# A minibinder against a BadM/Rrf2 family transcriptional regulator

Target, from the Bacteroidota/Chlorobiota group: MLLSKSCIYGIRAALYIAARHEEDRKFVPIREVSDNLDLSFHFLTKILQQLTTADILKSYKGPNGGVAFTRSPEQIKMIDIIGAIDGYKLFTECILGLPGCGDGKPCPIHDKWGETRETLKVLFETTSLDELVKKGIRLNLRLSDTHTMEDILKGLK

Starting binder: GFLTDEQREEILKIYADYEKKGDKSSEDQVEFLSALIKVLKKDNGSFNDKDAATFIIFAFLIFA

Structure prediction before any mutation:
Amino acid sequence: MLLSKSCIYGIRAALYIAARHEEDRKFVPIREVSDNLDLSFHFLTKILQQLTTADILKSYKGPNGGVAFTRSPEQIKMIDIIGAIDGYKLFTECILGLPGCGDGKPCPIHDKWGETRETLKVLFETTSLDELVKKGIRLNLRLSDTHTMEDILKGLK
Amino acid sequence: GFLTDEQREEILKIYADYEKKGDKSSEDQVEFLSALIKVLKKDNGSFNDKDAATFIIFAFLIFA
């Protein structure tokens, strides 16, 4: 996989938390997030701790503790979340890990990965969490659901 | 919208071909994303708008 499972779930969790950030709520309970993602509380807590360590989230203590963003989702770029969980290896390393990959011995996938990687880097650097949340809400998308390509295209047409 | 009917049909074909592969390797994921990006880039190599960026990111998160 291009991103780790932890990173994918971390992004899904961040999208959910941002979508559920309402004026009347100081934080989103972690169990609410784990229930929505159908993910164990323990696994989710480890992922969210990485986002807390990176100062993307802050935690709230107590029996029904939760998390909140440290700043507006408009100020959080997708690359920030990826960096907090997986680091930046996706954007700097050869995807195949093959000896000699890129050493003047190109394979068909090397050139496609180079182009794709640079495009993804720009997209993740320039796209905020808020932008994805708003588009996902407008499309009625849940990342934990079985969406078809038709569902996504309908919202963008 | 930002997609022509031809682009929409191309995207659906790319998706159908990707879904047929069973277990998806990193190479399969790169091929899928590269093909989607190619459909969405303008003739001058740039993207049309923010909807293209959002589509690629959602496609990556949901299908790759």

Every structure and effect reported here was predicted by computation, and none was measured.

## Helix 2 and the binder's C-terminal end

As a result of F32V, predicted affinity fell relative to the starting design, the first reference. F32, in binder helix 2, had packed against target M149, whereas valine found no stable partner, probably for lack of reach. Binder L12 also lost contact with that methionine.

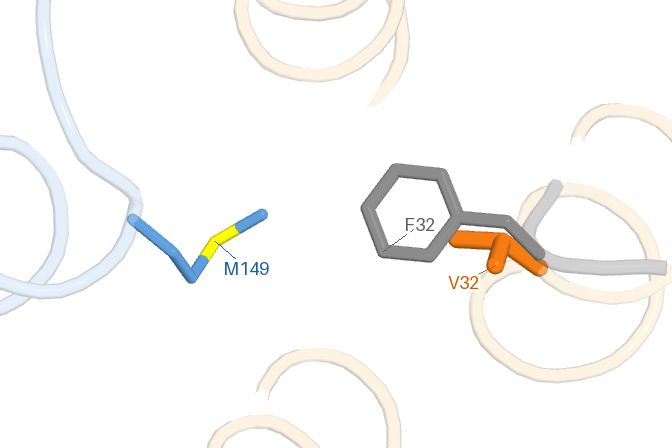
F32V beside target M149, with the old side chain gray, the new one orange and target residues blue. In every panel, a dashed line is a polar contact in that particular model; only those that persist from model to model count as bonds in the text.

Introducing S34A+I37V+I62E lowered predicted binding. In helix 2, A34 packed on target T116 and V37 kept the contact with T119. In helix 3, E62 gave up packing on target L143 but formed a salt bridge with R12 and hydrogen bonds to H147. Placing a charge among nonpolar residues may have cost more than these bonds returned, although no mutation was tested alone.

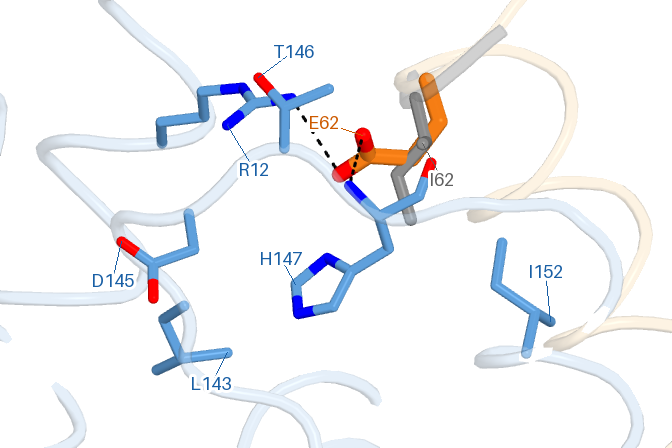
I62E with target R12, L143, H147 and I152.

Owing to F63L, the modelled complex weakened. F63, in the binder's C-terminal loop, had lain against target H147, T148, M149 and I152. Leucine held none of them consistently, suggesting that this surface needed the broad aromatic ring.

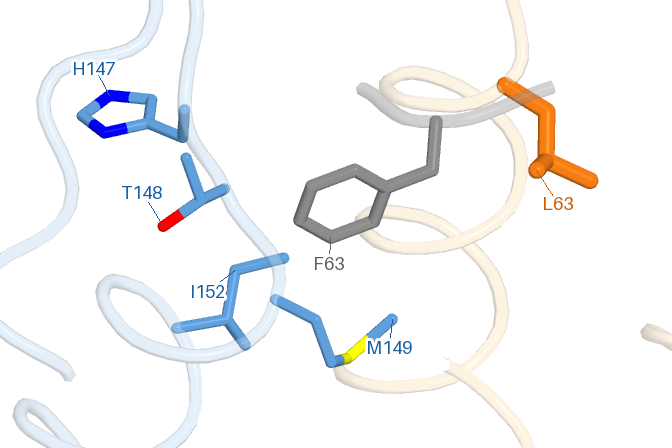
F63L with target H147, T148, M149 and I152.

F32M resulted in a loss of predicted affinity. Though longer than valine, methionine likewise failed to settle on target M149, and binder L12 again lost that contact. Together, the two substitutions pointed to the ring's shape and bulk mattering more than hydrophobicity alone.

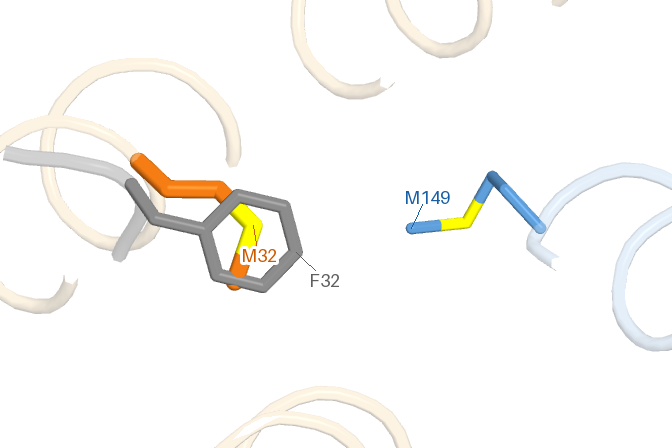
F32M beside target M149.

## The N-terminal loop and helices 2 and 3

Introducing F2Y+S34I+I56L reduced computed binding. I34 packed on target K112 and T116, and L56 in helix 3 added L120 to its contact with L123. However, Y2 in the N-terminal loop only grazed target L156, where phenylalanine had packed, and binder F32 lost M149. The individual contributions could not be separated.

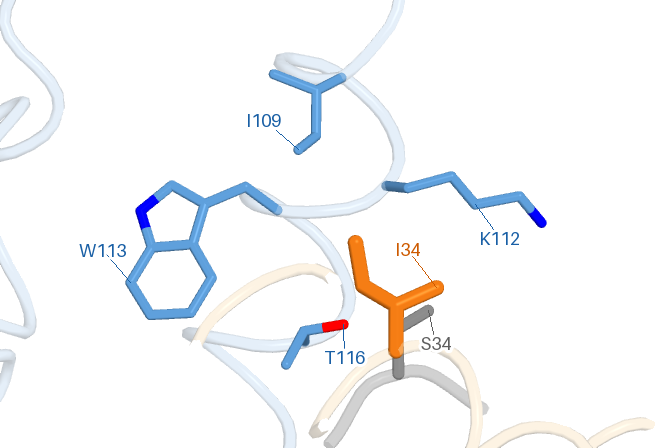
S34I with target I109, K112, W113 and T116.

With I62M, the modelled complex stayed about as stable as before. Methionine retained the packing on target L143 and I152 and also reached H147, so a flexible nonpolar side chain appeared to be an adequate substitute.

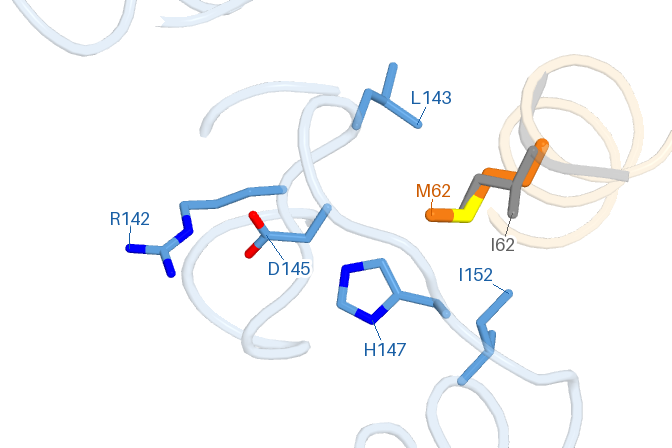
I62M with target L143, H147 and I152.

As a result of F60M, predicted affinity was neither gained nor lost. In helix 3, methionine kept the ring's contacts with target L2, L3 and F124 and added L120. This greasy patch seemed not to require an aromatic partner.

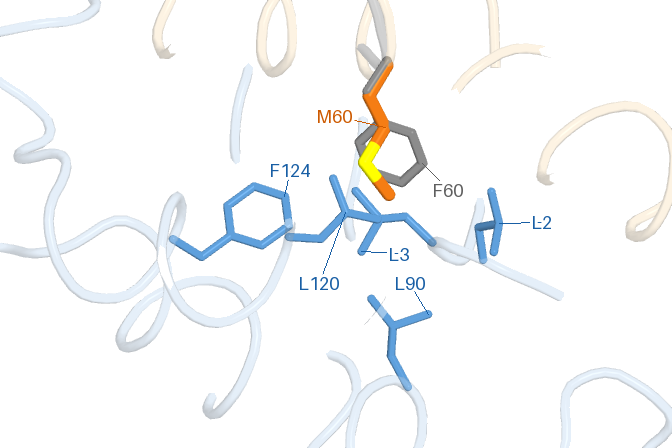
F60M with target L2, L3, L120 and F124.

## Helices 1 and 3

Introducing Y15L lowered predicted binding. Leucine in helix 1 still touched target M149, but binder I11, L12 and F32 all lost it. The tyrosine ring may have helped organize the cluster around that methionine.

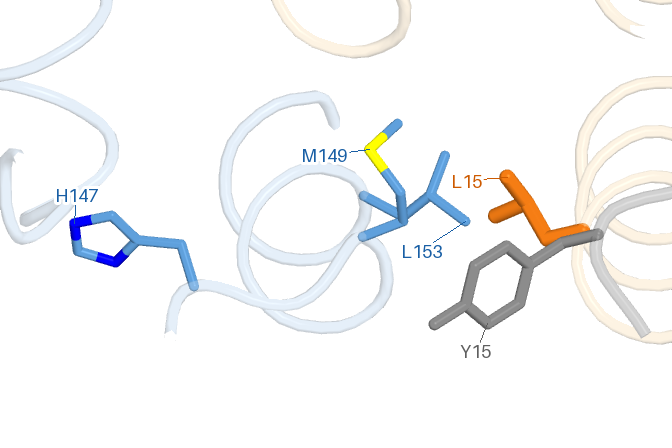
Y15L with target H147, M149 and L153.

With D51N+F58Y+L61I, all in helix 3, the modelled complex held about steady. N51 replaced a salt bridge to target K135 with a hydrogen bond. Y58 kept the ring's packing and hydrogen-bonded to the backbone of target L132 and G136, while I61 added a contact with I8. The net result could have concealed opposing effects.

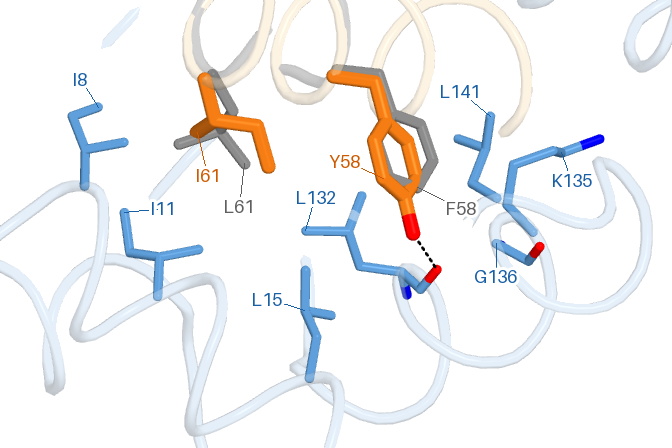
F58Y and L61I with target I8, I11, L132, K135, G136 and L141.

As a result of I11W, predicted affinity dropped sharply. Tryptophan in helix 1 packed on target M149 and L153, as isoleucine had, but binder L12, F32 and F55 all lost M149. The large indole probably crowded its neighbors off their shared partner.

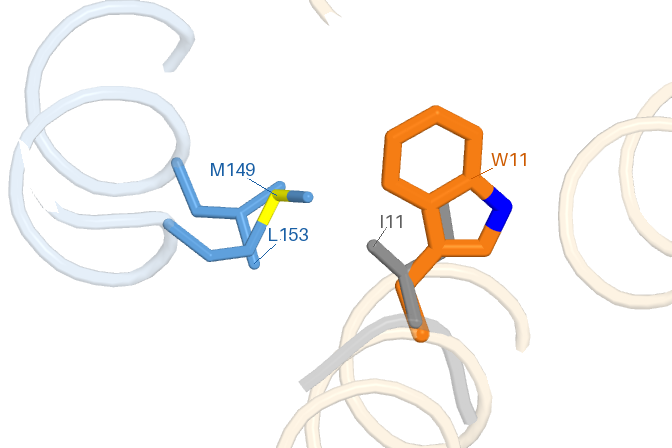
I11W with target M149 and L153.

Introducing F58Y alone raised predicted binding, and this variant became the reference. The ring stayed against target L132, G136, L141 and L143, though it left K135, and the new hydroxyl hydrogen-bonded to the L132 backbone. That bond plausibly anchored the ring in its largely nonpolar pocket. Elsewhere, binder F2, L3 and Y15 gained contacts with target L139, L156 and T148, respectively, while F32 lost M149 and D51 lost its salt bridge to K135.

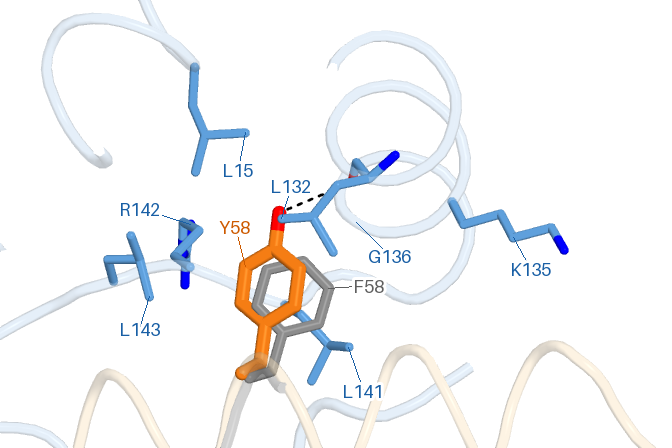
F58Y with target L132, K135, G136, L141 and L143.

## Helices 2 and 3 and the C-terminal residue

Owing to S34T+D51N+A64Q, the modelled complex was weaker than the F58Y reference. T34 hydrogen-bonded to target T116, and the terminal Q64 packed on I8 in place of a backbone hydrogen bond to L2. In this reference, binder D51 had formed a salt bridge with target R138 and packed on L139; neutral N51 exchanged both for a hydrogen bond to K135.

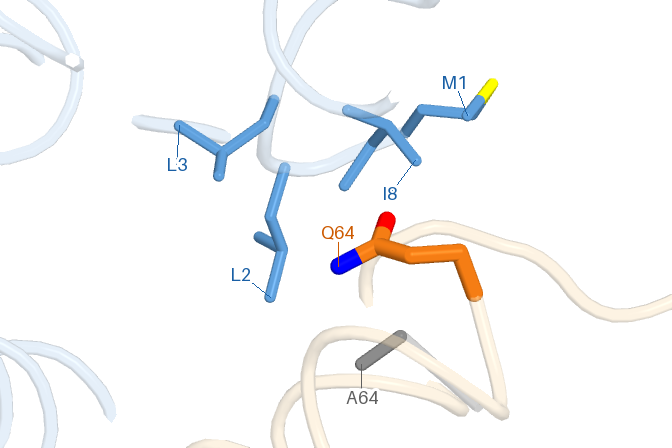
A64Q with target M1, L2, L3 and I8.

L61I resulted in lower predicted affinity. Isoleucine kept target I11 and gained I8 and a backbone hydrogen bond to R12, but let go of L143. Binder F2 and L3 also lost target L139 and L156. Branching close to the backbone may have shifted helix 3, a cost that F58Y could have masked in the earlier triple variant.

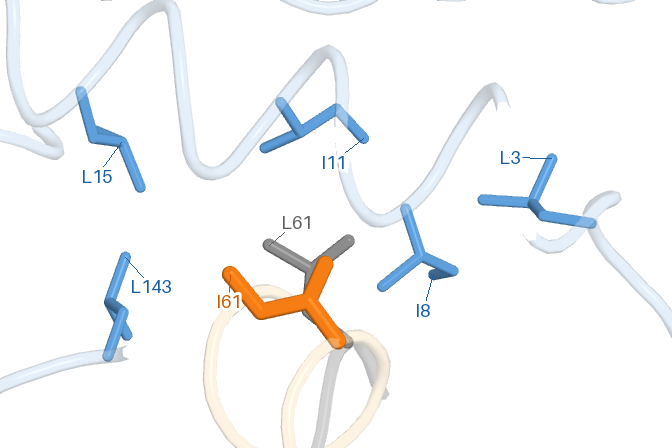
L61I with target I8, I11 and L143.

Introducing A64Q alone left predicted binding essentially intact. Glutamine packed on target M1 and I8 and hydrogen-bonded to the backbone of L2 and L3. These contacts brought no clear benefit, perhaps because a chain end is mobile.

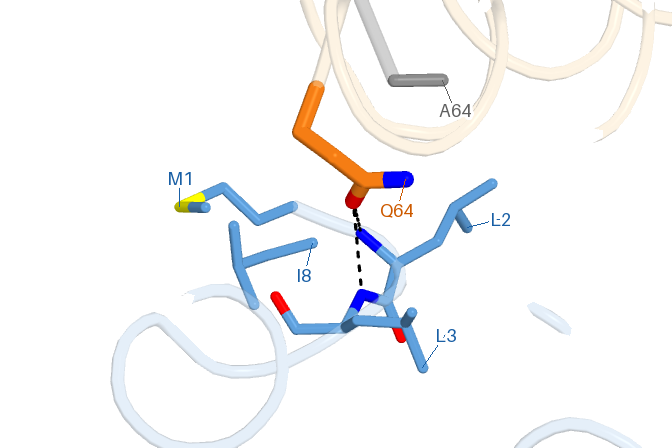
A64Q with target M1, L2, L3 and I8.

With S34T alone, the modelled complex remained much as before. Threonine traded serine's packing on target K112 for a hydrogen bond to T116. Since S34T and A64Q were each tolerated, D51N became the likeliest cause of the loss when all three were combined, though it was never isolated.

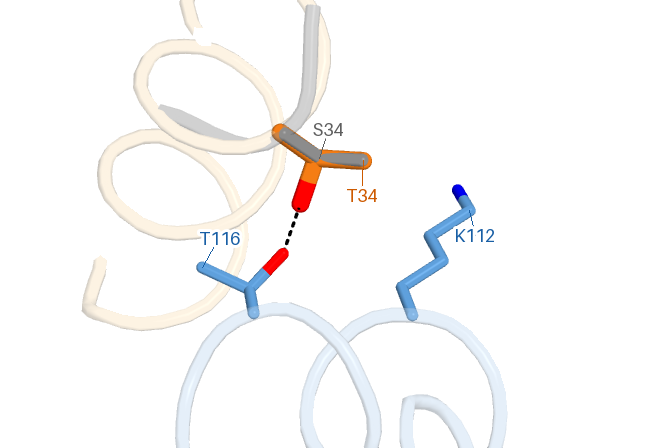
S34T with target K112 and T116.

As a result of V30A+F60M+A64Q, predicted affinity rose, and all three mutations were carried into the new reference. In helix 2, A30 kept only target W113, dropping valine's contacts with I95, I109 and K112. M60 retained target L3 and F124 but not L2 or L120, and Q64 now hydrogen-bonded to H147. Binder F32 regained target M149, and F2 formed a backbone hydrogen bond with K157.

Smaller side chains may have let the binder seat differently. F60M and A64Q had each made little difference alone, but V30A was never tested singly, so the gain could be credited only to the combination.

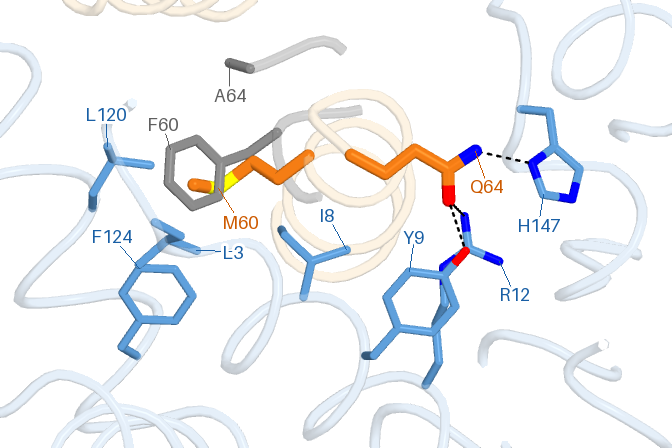
F60M and A64Q with target L3, I8, L120, F124 and H147.

## Side chains facing the target's C-terminal region and T116

Introducing I11L+S34T+T54S lowered predicted binding against this new reference. L11 kept target L153 but lost M149, as did binder F32. In helix 3, S54 kept target K135 but lost L132 and L139, presumably for want of threonine's methyl group. T34 preserved the hydrogen bond that S34 now made to target T116. The lost nonpolar packing was a plausible cause, though it could not be assigned to one mutation.

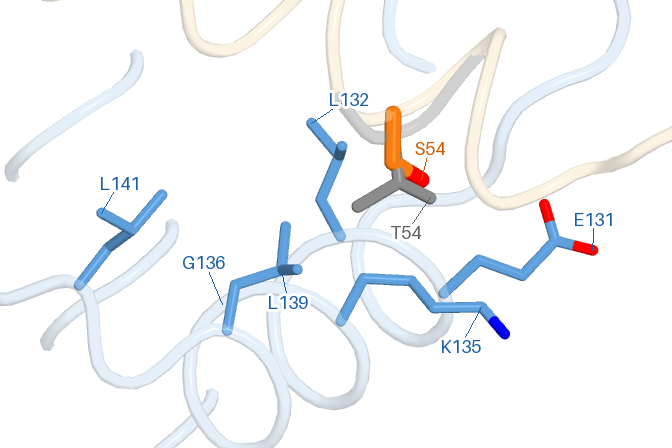
T54S with target L132, K135 and L139.

Owing to F2W+Y15E+S34T, the modelled complex weakened. W2 kept target L156 but lost L139 and the backbone bond to K157. E15 still packed on target M149 and hydrogen-bonded to its backbone, but gave up T148 and E150, whose negative charge might have repelled it. T34 again bonded to T116. Its earlier tolerance made the two aromatic replacements the stronger suspects.

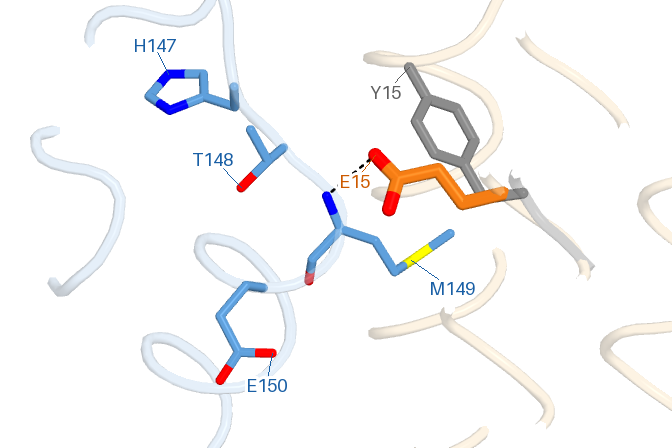
Y15E with target H147, T148, M149 and E150.

L12Y+L33M+S34D resulted in a loss of predicted affinity. Y12 in helix 1 kept target E150 but lost L153. M33 in helix 2, like the leucine before it, only brushed the target, and D34 maintained the hydrogen bond to T116. Binder F2 lost target L139 and K157, and Y15 lost T148. Extra bulk in helix 1 or the new charge could have been responsible; the contacts did not settle which.

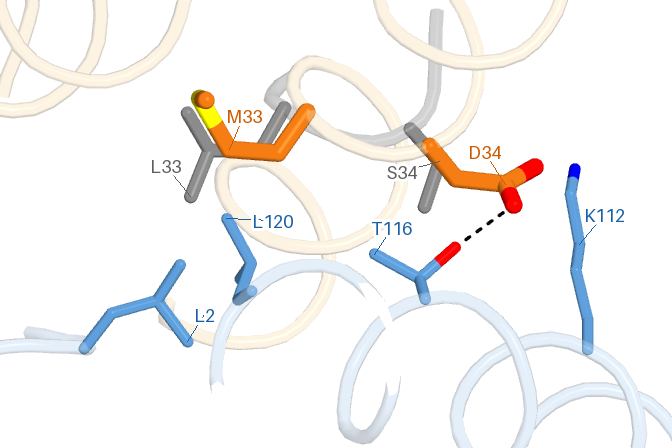
S34D and L33M with target L2, K112, T116 and L120.

## What the target wants from a binder

The best design carried V30A+F58Y+F60M+A64Q and was predicted to bind better than the start, with a confidently modelled interface.

Final binder: GFLTDEQREEILKIYADYEKKGDKSSEDQAEFLSALIKVLKKDNGSFNDKDAATFIIYAMLIFQ

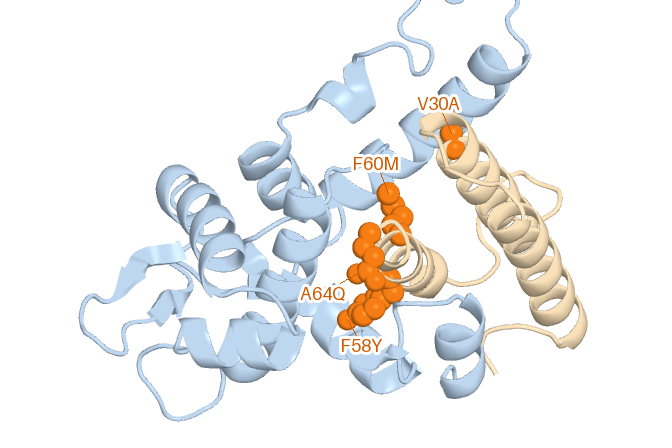
The whole final complex, with the target pale blue, the binder pale orange and side chains that differ from the start as orange spheres.

The predictions favored a mostly nonpolar interface, with closely fitted packing around target M149, I152 and L153. Binder I11, L12, Y15, F32, F55 and I62 covered this region. Aromatic rings were preferred at binder positions 15 and 32, and also at 63, although that ring's contacts varied between models. Position 11 suited a compact isoleucine, and position 62 accepted either isoleucine or methionine.

Along helix 3, the predictions favored tyrosine at 58, packing among target L132, G136 and L141 while bonding to the backbone, and leucine over isoleucine at 61. Position 60 took phenylalanine or methionine against target L3 and F124, and A30 and Q64 were favored in combination with M60. Serine or threonine at 34 suited target T116. Evidence from combined mutations alone supported keeping binder F2, D51 and T54 near target L139, with D51 paired to R138.

The predictions argued most strongly against tryptophan at binder position 11, and also against replacing the rings at 15, 32 and 63 with aliphatic side chains. Acidic residues at 15, 34 and 62 appeared only in combinations predicted to bind more weakly. Added contacts were no guarantee of better predicted binding, particularly when neighboring side chains lost their own.